The target is a bacterial addiction module toxin of the RelE/StbE family, and the binder is a 93-residue helical minibinder.

Target sequence: MKYNVELSDRFKREFKKLDKYTQKIIRSWIDKNLVGTENPRQYGKGLTANRSGQWRYRIGDYRLICQIEDSELIILALSVGHRR

Starting binder: EIDEAELSAAAKNALEAFKQFVEFAKNIYDKIPPDATLDDYENDLEALKHRFKRLEKKGKKDGFSDKNIELYKEHYKLYYKKLKARQKAKAAQ

The site on the target centres on a sheet bearing Glu6, Gln54, Gln67, Glu69, Ile74, Leu76 and Leu78, flanked by helices carrying Asp9, Arg10 and Arg51. The binder meets it with helix 2.

All structures and outcomes here are computed predictions, and none is measured. Every substitution is made in the binder, and each step is compared with the running best, initially the starting design.

## Step 1

Q: p.Asn43Leu + p.Glu46Tyr: keep or toss, by predicted binding?

A: Toss; predicted binding worsens. In helix 2, Asn43 hydrogen-bonds to target Arg10, while Glu46 hydrogen-bonds to the backbone of target Asp9 and Arg10. Both rest against target Leu78. The variant cannot be placed reliably, perhaps because the new side chains fit these polar partners poorly.

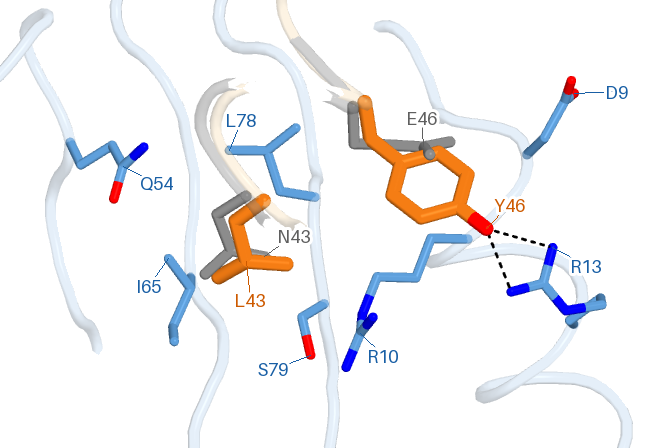
p.Asn43Leu + p.Glu46Tyr near target Asp9, Arg10 and Leu78, with old side chains gray, new ones orange and target residues blue. Each close-up shows one of several predicted models, with close polar atoms joined by dashes; a bond that most other predictions lack is treated as absent in the text.

## Step 2

Q: Is the p.Glu42Gln + p.Asn43Glu variant predicted to bind more tightly or more loosely than the running best?

A: More loosely, the prediction says. Glu42 of helix 2 only grazes target Arg10, whereas Asn43 hydrogen-bonds to it. Shifting the negative charge along by one residue may put it too near greasy target Leu78, but no dependable structure shows this.

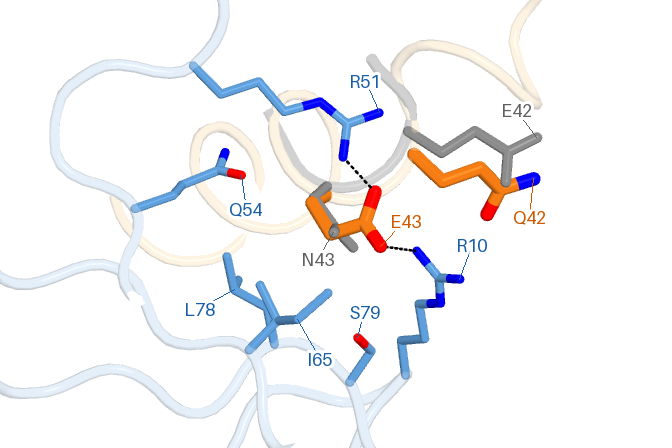
p.Glu42Gln + p.Asn43Glu with target Arg10, Gln54 and Leu78.

## Step 3

Q: If we introduce p.Glu46Ala + p.Arg54Tyr, should we expect the binder to improve?

A: No, expect a steep decline. Alanine cannot make Glu46's hydrogen bonds, and tyrosine lacks the charge with which Arg54, further along helix 2, pairs with target Glu6 and Glu69. Either loss could explain why the binding mode becomes uncertain.

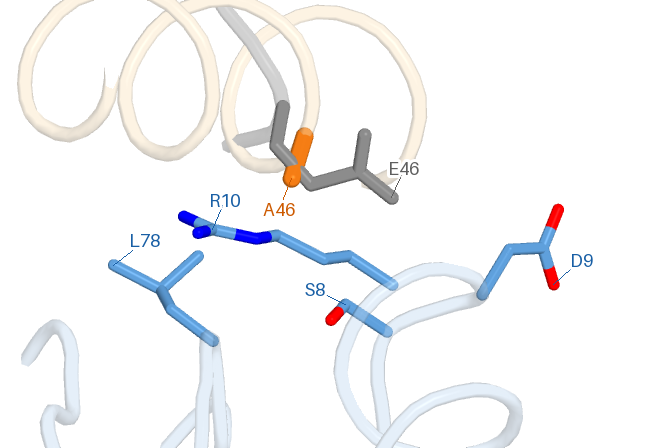
p.Glu46Ala with target Ser8, Asp9, Arg10 and Leu78.

## Step 4

Q: Say we engineer in p.Lys31Leu + p.Glu46Phe. Gain, loss, or no real change in binding?

A: A large predicted loss, with no clear docking position. Lys31 in helix 1 has no lasting target contact, so suspicion falls on Glu46: a phenyl ring cannot accept hydrogen bonds from the target backbone as a carboxylate can.

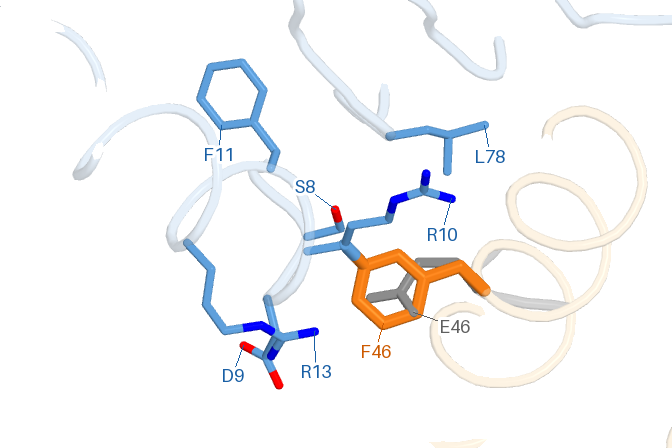
p.Glu46Phe with target Ser8, Asp9, Arg10 and Leu78.

## Step 5

Q: p.Asp44Leu + p.Glu46Arg: keep or toss?

A: Toss; modelled binding worsens. Asp44 in helix 2 forms a salt bridge with target Arg51 and a hydrogen bond with target Gln54, and leucine can make neither. Arginine at 46 would also bring positive charge beside target Arg10. The new arrangement is too uncertain to read.

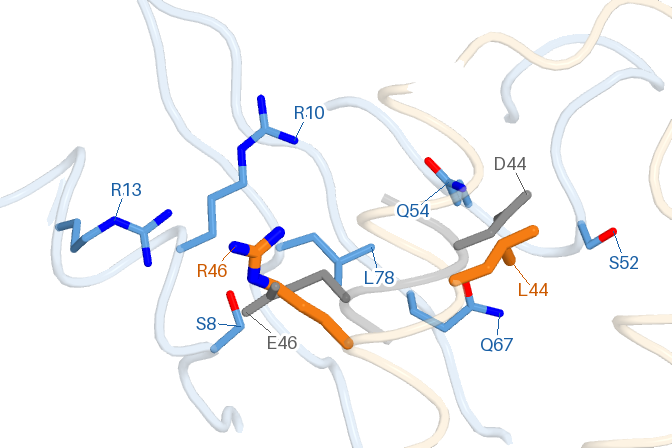
p.Asp44Leu + p.Glu46Arg with target Arg10, Gln54 and Leu78.

## Step 6

Q: Would p.Glu46Arg + p.Lys53Arg bind more tightly or more loosely?

A: Far more loosely, as computed, and without a trustworthy pose. Lys53 in helix 2 pairs with target Asp9, which arginine could in principle do too. Reversing the charge at 46 is the likelier cause.

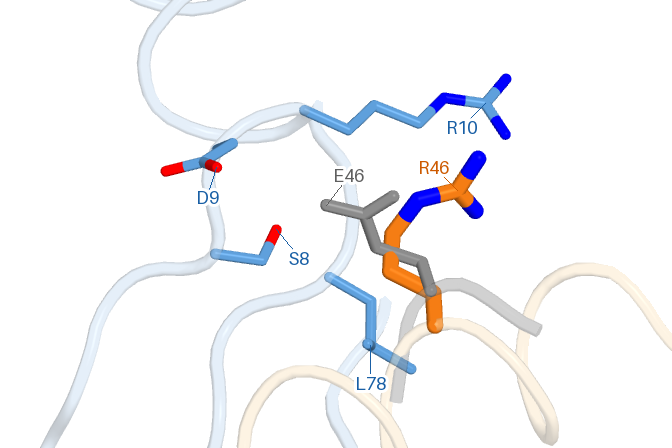
p.Glu46Arg with target Ser8, Asp9, Arg10 and Leu78.

## Step 7

Q: With p.Lys31Asn + p.Lys67Glu, should we expect improvement?

A: Yes, a large improvement is expected, and this becomes the running best. Neither lysine holds on to the target. Asn31 just brushes target Arg51, and Glu67 in helix 3 stays out of contact. Elsewhere, binder Asp39 gains a salt bridge to target Arg10, Phe24 meets target Glu69, and Ala47 meets target Gln67. Less positive charge may ease the approach to the target's arginines, but the effect looks indirect and neither substitution can take the credit alone.

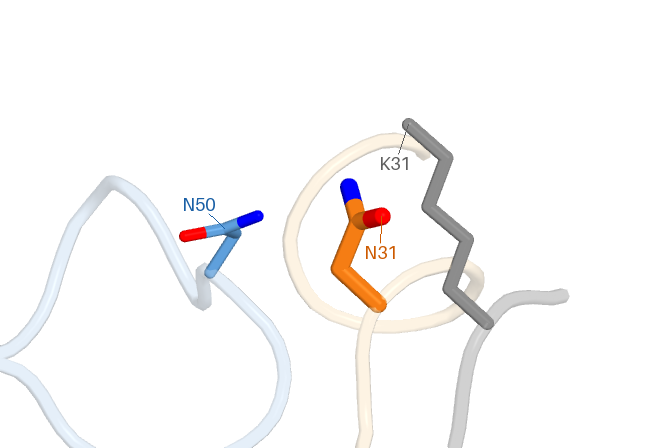
p.Lys31Asn with target Asn50.

## Step 8

Q: Say we add p.Asn43Trp + p.Arg51His. Gain, loss, or no real change?

A: A predicted loss. Tryptophan spreads over target Arg10, Gln54, Ile65 and Ser79 but gives up asparagine's hydrogen bond. In helix 2, binder Arg51 has salt bridges to target Glu69 and Glu72, whereas histidine only touches and hydrogen-bonds to Glu69. Binder Glu42 replaces Asp39 as the charge partner of target Arg10. The extra bulk apparently fails to repay the polar losses.

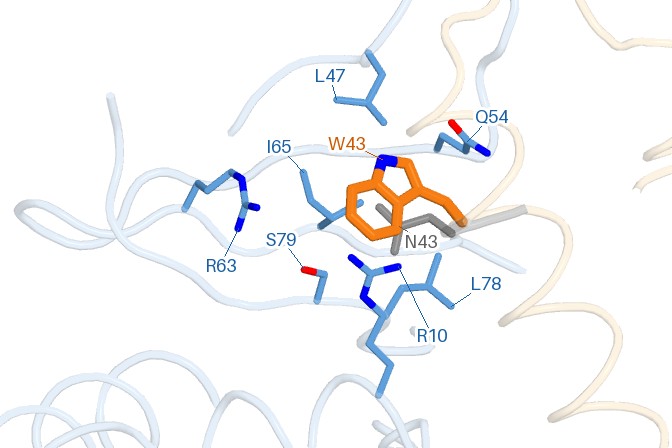
p.Asn43Trp with target Arg10, Gln54, Ile65 and Ser79.

## Step 9

Q: p.Pro33Ile + p.Arg54Lys: keep or toss?

A: Either; predicted binding is about the same, so the running best stands. Loop residue 33 trades contact with target Arg51 for target Ala49. Lys54 keeps the salt bridge to target Glu6 but not the one to Glu69, suggesting that a positive charge here can suffice.

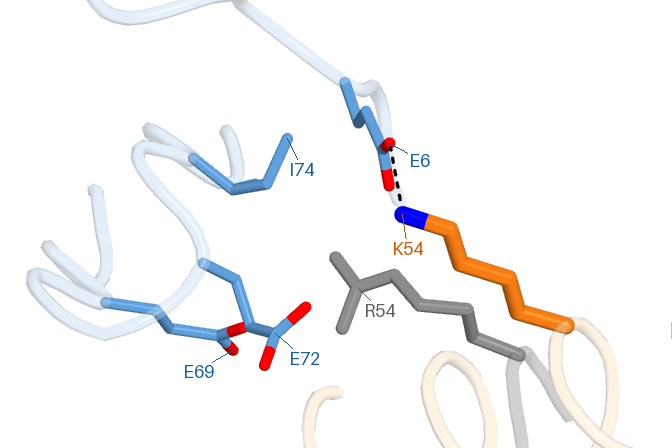
p.Arg54Lys with target Glu6, Glu69, Glu72 and Ile74.

## Step 10

Q: Does p.Glu42Arg + p.Glu46Tyr tighten or loosen binding?

A: It loosens predicted binding greatly. Both glutamates lie against target Arg10. Arginine may repel that residue, and tyrosine probably cannot copy Glu46's grip on the backbone, though no convincing complex emerges to check.

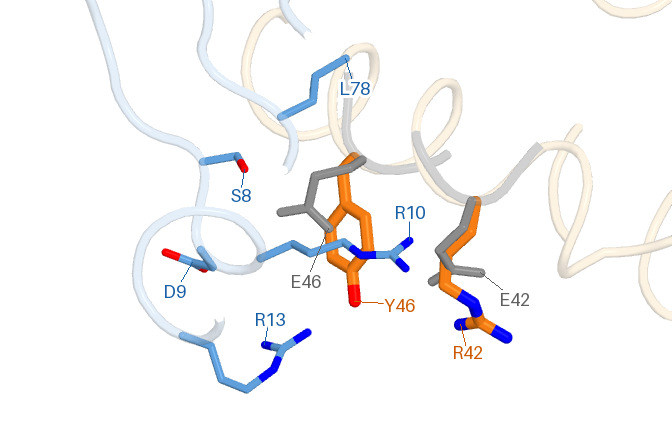
p.Glu42Arg + p.Glu46Tyr with target Asp9, Arg10 and Arg13.

## Step 11

Q: If we introduce p.Ile32Leu + p.Ala47Lys, should the binder improve?

A: No, expect a decline. Loop residue 32 goes from no regular contact to skimming target Arg51. In helix 2, Ala47 sits against target Gln67; lysine adds a hydrogen bond there and reaches target Leu78, but brings its charge close to target Arg51. That repulsion may matter, as may the loss of binder Asp44's bond to target Gln54.

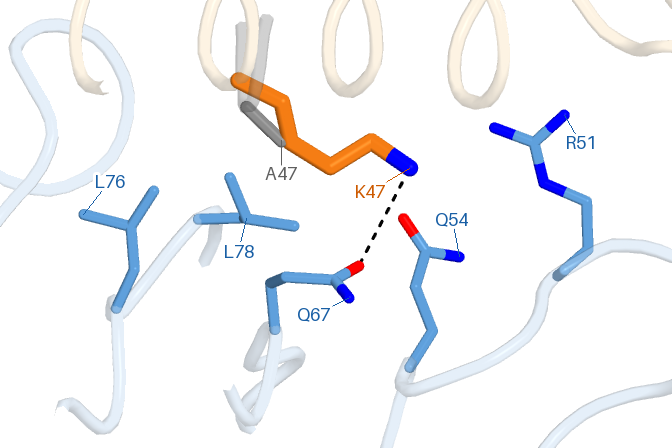
p.Ala47Lys with target Arg51, Gln67 and Leu78.

## Step 12

Q: Say we engineer in p.Asn43Gln + p.Glu46Asp. Gain, loss, or no real change?

A: A large computed loss, leaving the pose in doubt. Each side chain keeps its chemistry, but one grows by a carbon and the other shrinks by one. The hydrogen bonds around target Asp9 and Arg10 may depend on exact reach.

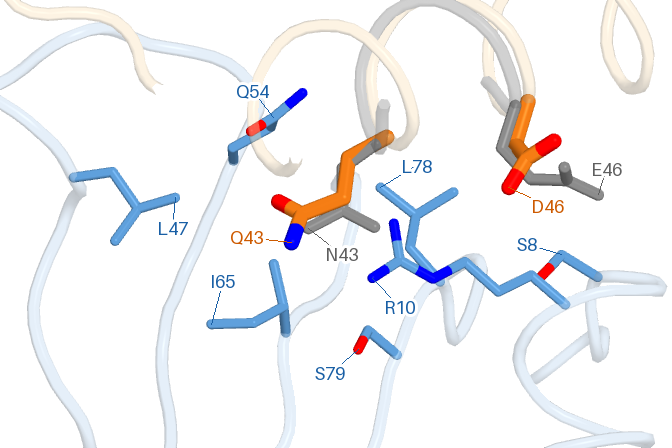
p.Asn43Gln + p.Glu46Asp with target Ser8, Arg10 and Leu78.

## Step 13

Q: p.Phe24Tyr + p.Asp39Glu: keep or toss?

A: Either; modelled binding hardly moves, and the pair is not carried forward. In helix 1, Tyr24 exchanges phenylalanine's contact with target Glu69 for a hydrogen bond to target Gln67. In helix 2, the longer Glu39 pairs with target Arg63 instead of Arg10. These gains seem to balance the losses, which include binder Asn43's contact with target Leu78.

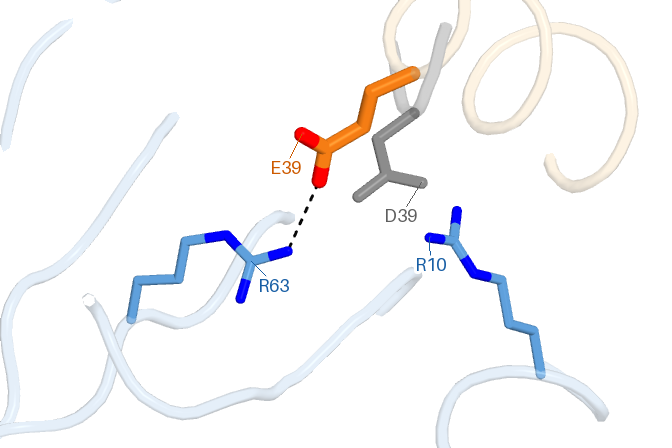
p.Asp39Glu with target Arg10 and Arg63.

## Step 14

Q: Would p.Lys49Arg + p.Arg54Ala bind more tightly or more loosely than the running best?

A: Much more loosely in the prediction, with no settled placement. Lys49 in helix 2 has only glancing contact with target Asp9, and arginine preserves its charge. Alanine cannot form Arg54's salt bridges to target Glu6 and Glu69, which is the more plausible cause.

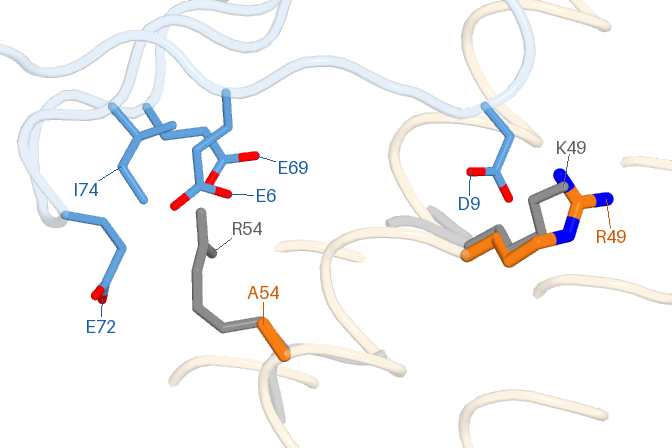
p.Lys49Arg + p.Arg54Ala with target Glu6, Asp9 and Glu69.

## Step 15

Q: Should we expect p.Asn43Glu + p.His50Arg to improve the binder?

A: No, expect a sharp decline. His50 in helix 2 hydrogen-bonds to target Glu6 and lies on target Leu76, while Asn43 lies on target Leu78. Long, charged replacements may suit these leucines poorly, but the variant's geometry is unresolved.

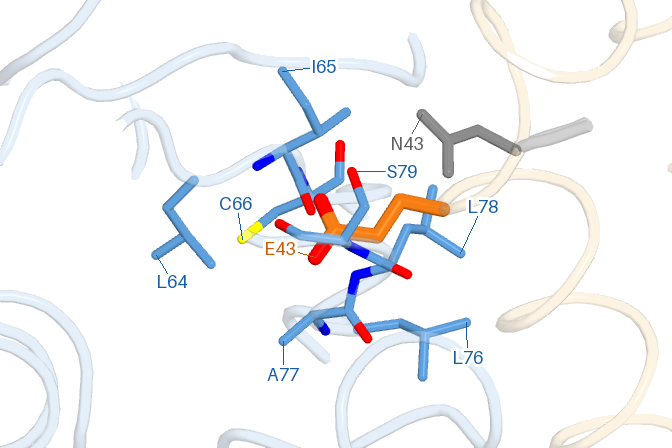
p.Asn43Glu, laid onto the earlier design's pose, with target Ile65, Leu76 and Leu78.

## Step 16

Q: Say we add p.Glu42Thr + p.Lys49His. Gain, loss, or no real change?

A: A predicted loss. Thr42 still leans on target Arg10, and His49 still grazes target Asp9, so the contacts offer little explanation. Both substitutions remove a charge opposite to that of the target neighbour, which may weaken longer-range attraction.

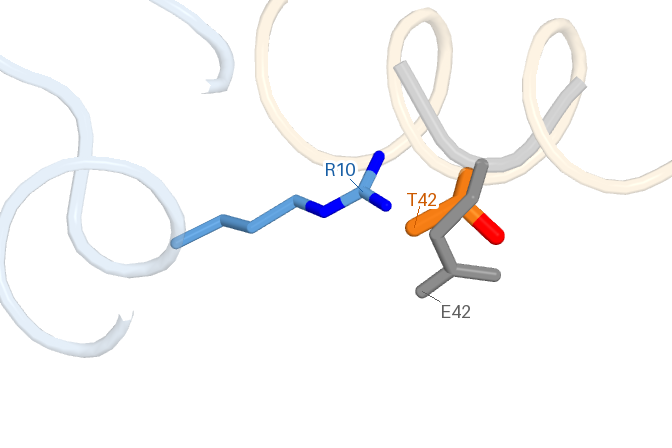
p.Glu42Thr with target Arg10.

## Step 17

Q: p.Asn43Tyr + p.Arg54His: keep or toss?

A: Toss; predicted binding worsens greatly. Tyrosine covers target Arg10, Gln54, Ile65 and Ser79 and hydrogen-bonds to target Arg63. However, target Arg10 loses its hydrogen bond from position 43 and its salt bridge with binder Asp39. Short, mostly neutral His54 scarcely reaches target Glu6 and makes neither of arginine's salt bridges. Both ends of the interface appear weakened.

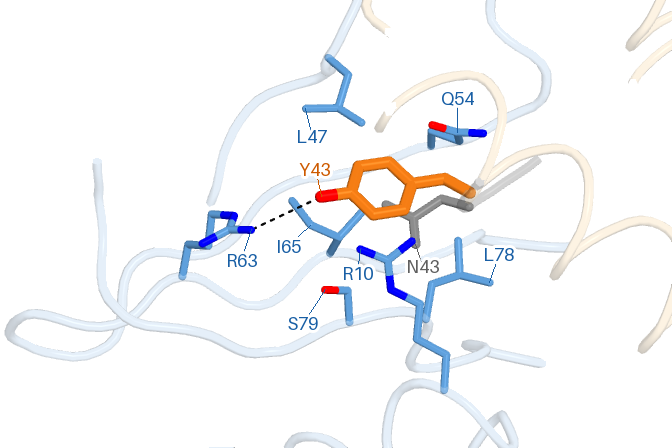
p.Asn43Tyr with target Arg10, Gln54, Arg63 and Ile65.

## Step 18

Q: Is p.Asn43Asp + p.His50Arg likely to bind more tightly or more loosely?

A: Far more loosely, by prediction, and no credible pose appears. Aspartate matches asparagine's size but would set a charge against target Leu78. Arg50, shared with step 15, may fit poorly between target Glu6 and Leu76. The two effects cannot be separated.

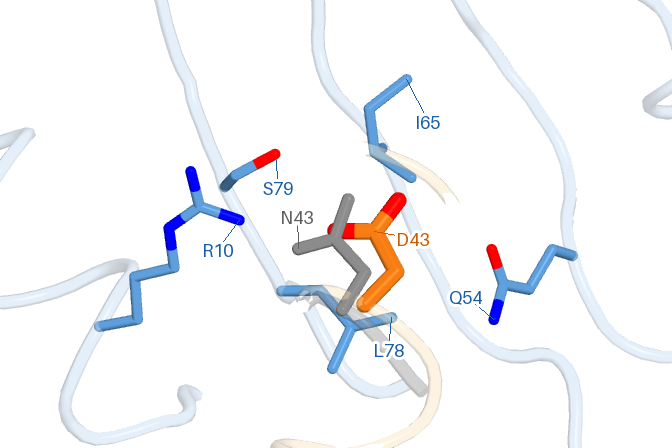
p.Asn43Asp, laid onto the earlier design's pose, with target Arg10, Gln54 and Leu78.

## Step 19

Q: If we introduce p.Glu6Gly + p.Asp44Ser, should we expect improvement?

A: Yes, a large improvement is expected, giving a new running best. Binder position 6, in a loop, stays clear of the target before and after. Ser44 keeps the hydrogen bond to target Gln54 but drops the salt bridge to target Arg51. Binder Gln20 gains a hydrogen bond to target Ser71, while binder Arg51 settles against target Glu69 and lets go of Glu72. A smaller residue at 44 may help the helix seat, though the contacts do not establish which substitution matters.

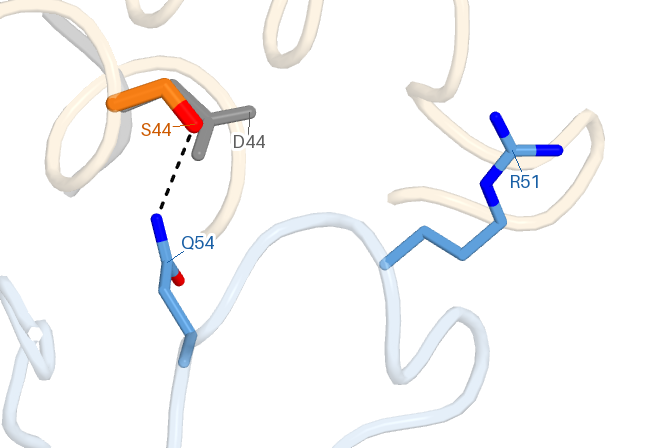
p.Asp44Ser with target Arg51 and Gln54.

## The overall best

The best design carries p.Glu6Gly + p.Lys31Asn + p.Asp44Ser + p.Lys67Glu. It is predicted to bind far better than the start, and its interface is modelled with confidence.

Final sequence: EIDEAGLSAAAKNALEAFKQFVEFAKNIYDNIPPDATLDDYENSLEALKHRFKRLEKKGKKDGFSDENIELYKEHYKLYYKKLKARQKAKAAQ

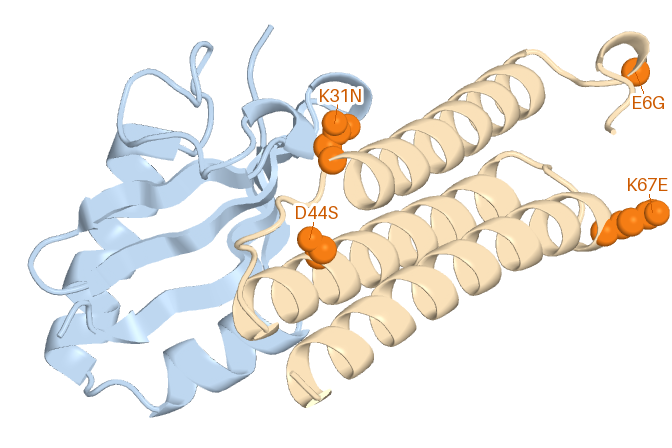
The whole final complex, with the target pale blue, the binder pale orange and side chains that differ from the start as orange spheres.

## What this target wants

The predictions favor a helix 2 whose polar side chains have the right charge and reach, although paired substitutions make each assignment an inference. Near target Arg10, they favor Glu46 for the backbone hydrogen bonds, compact neutral Asn43, and acidic residues at 39 and 42. Every variant altering 43 or 46 fares worse in prediction.

At the other end, they favor His50 against target Glu6 and Leu76, and positive residues at binder positions 51 and 54 facing the target's glutamates; lysine appears tolerable at 54. In between, small residues suit: Ser44 to bond with target Gln54, and Ala47 against target Gln67. Helix 1 supports the edges through Gln20, Phe24, Asn27 and Asn31.

The predictions disfavor replacing the central hydrogen-bonding residues with greasy or aromatic ones, changing their length, placing positive charge near target Arg10 or Arg51, and removing it opposite the target's glutamates.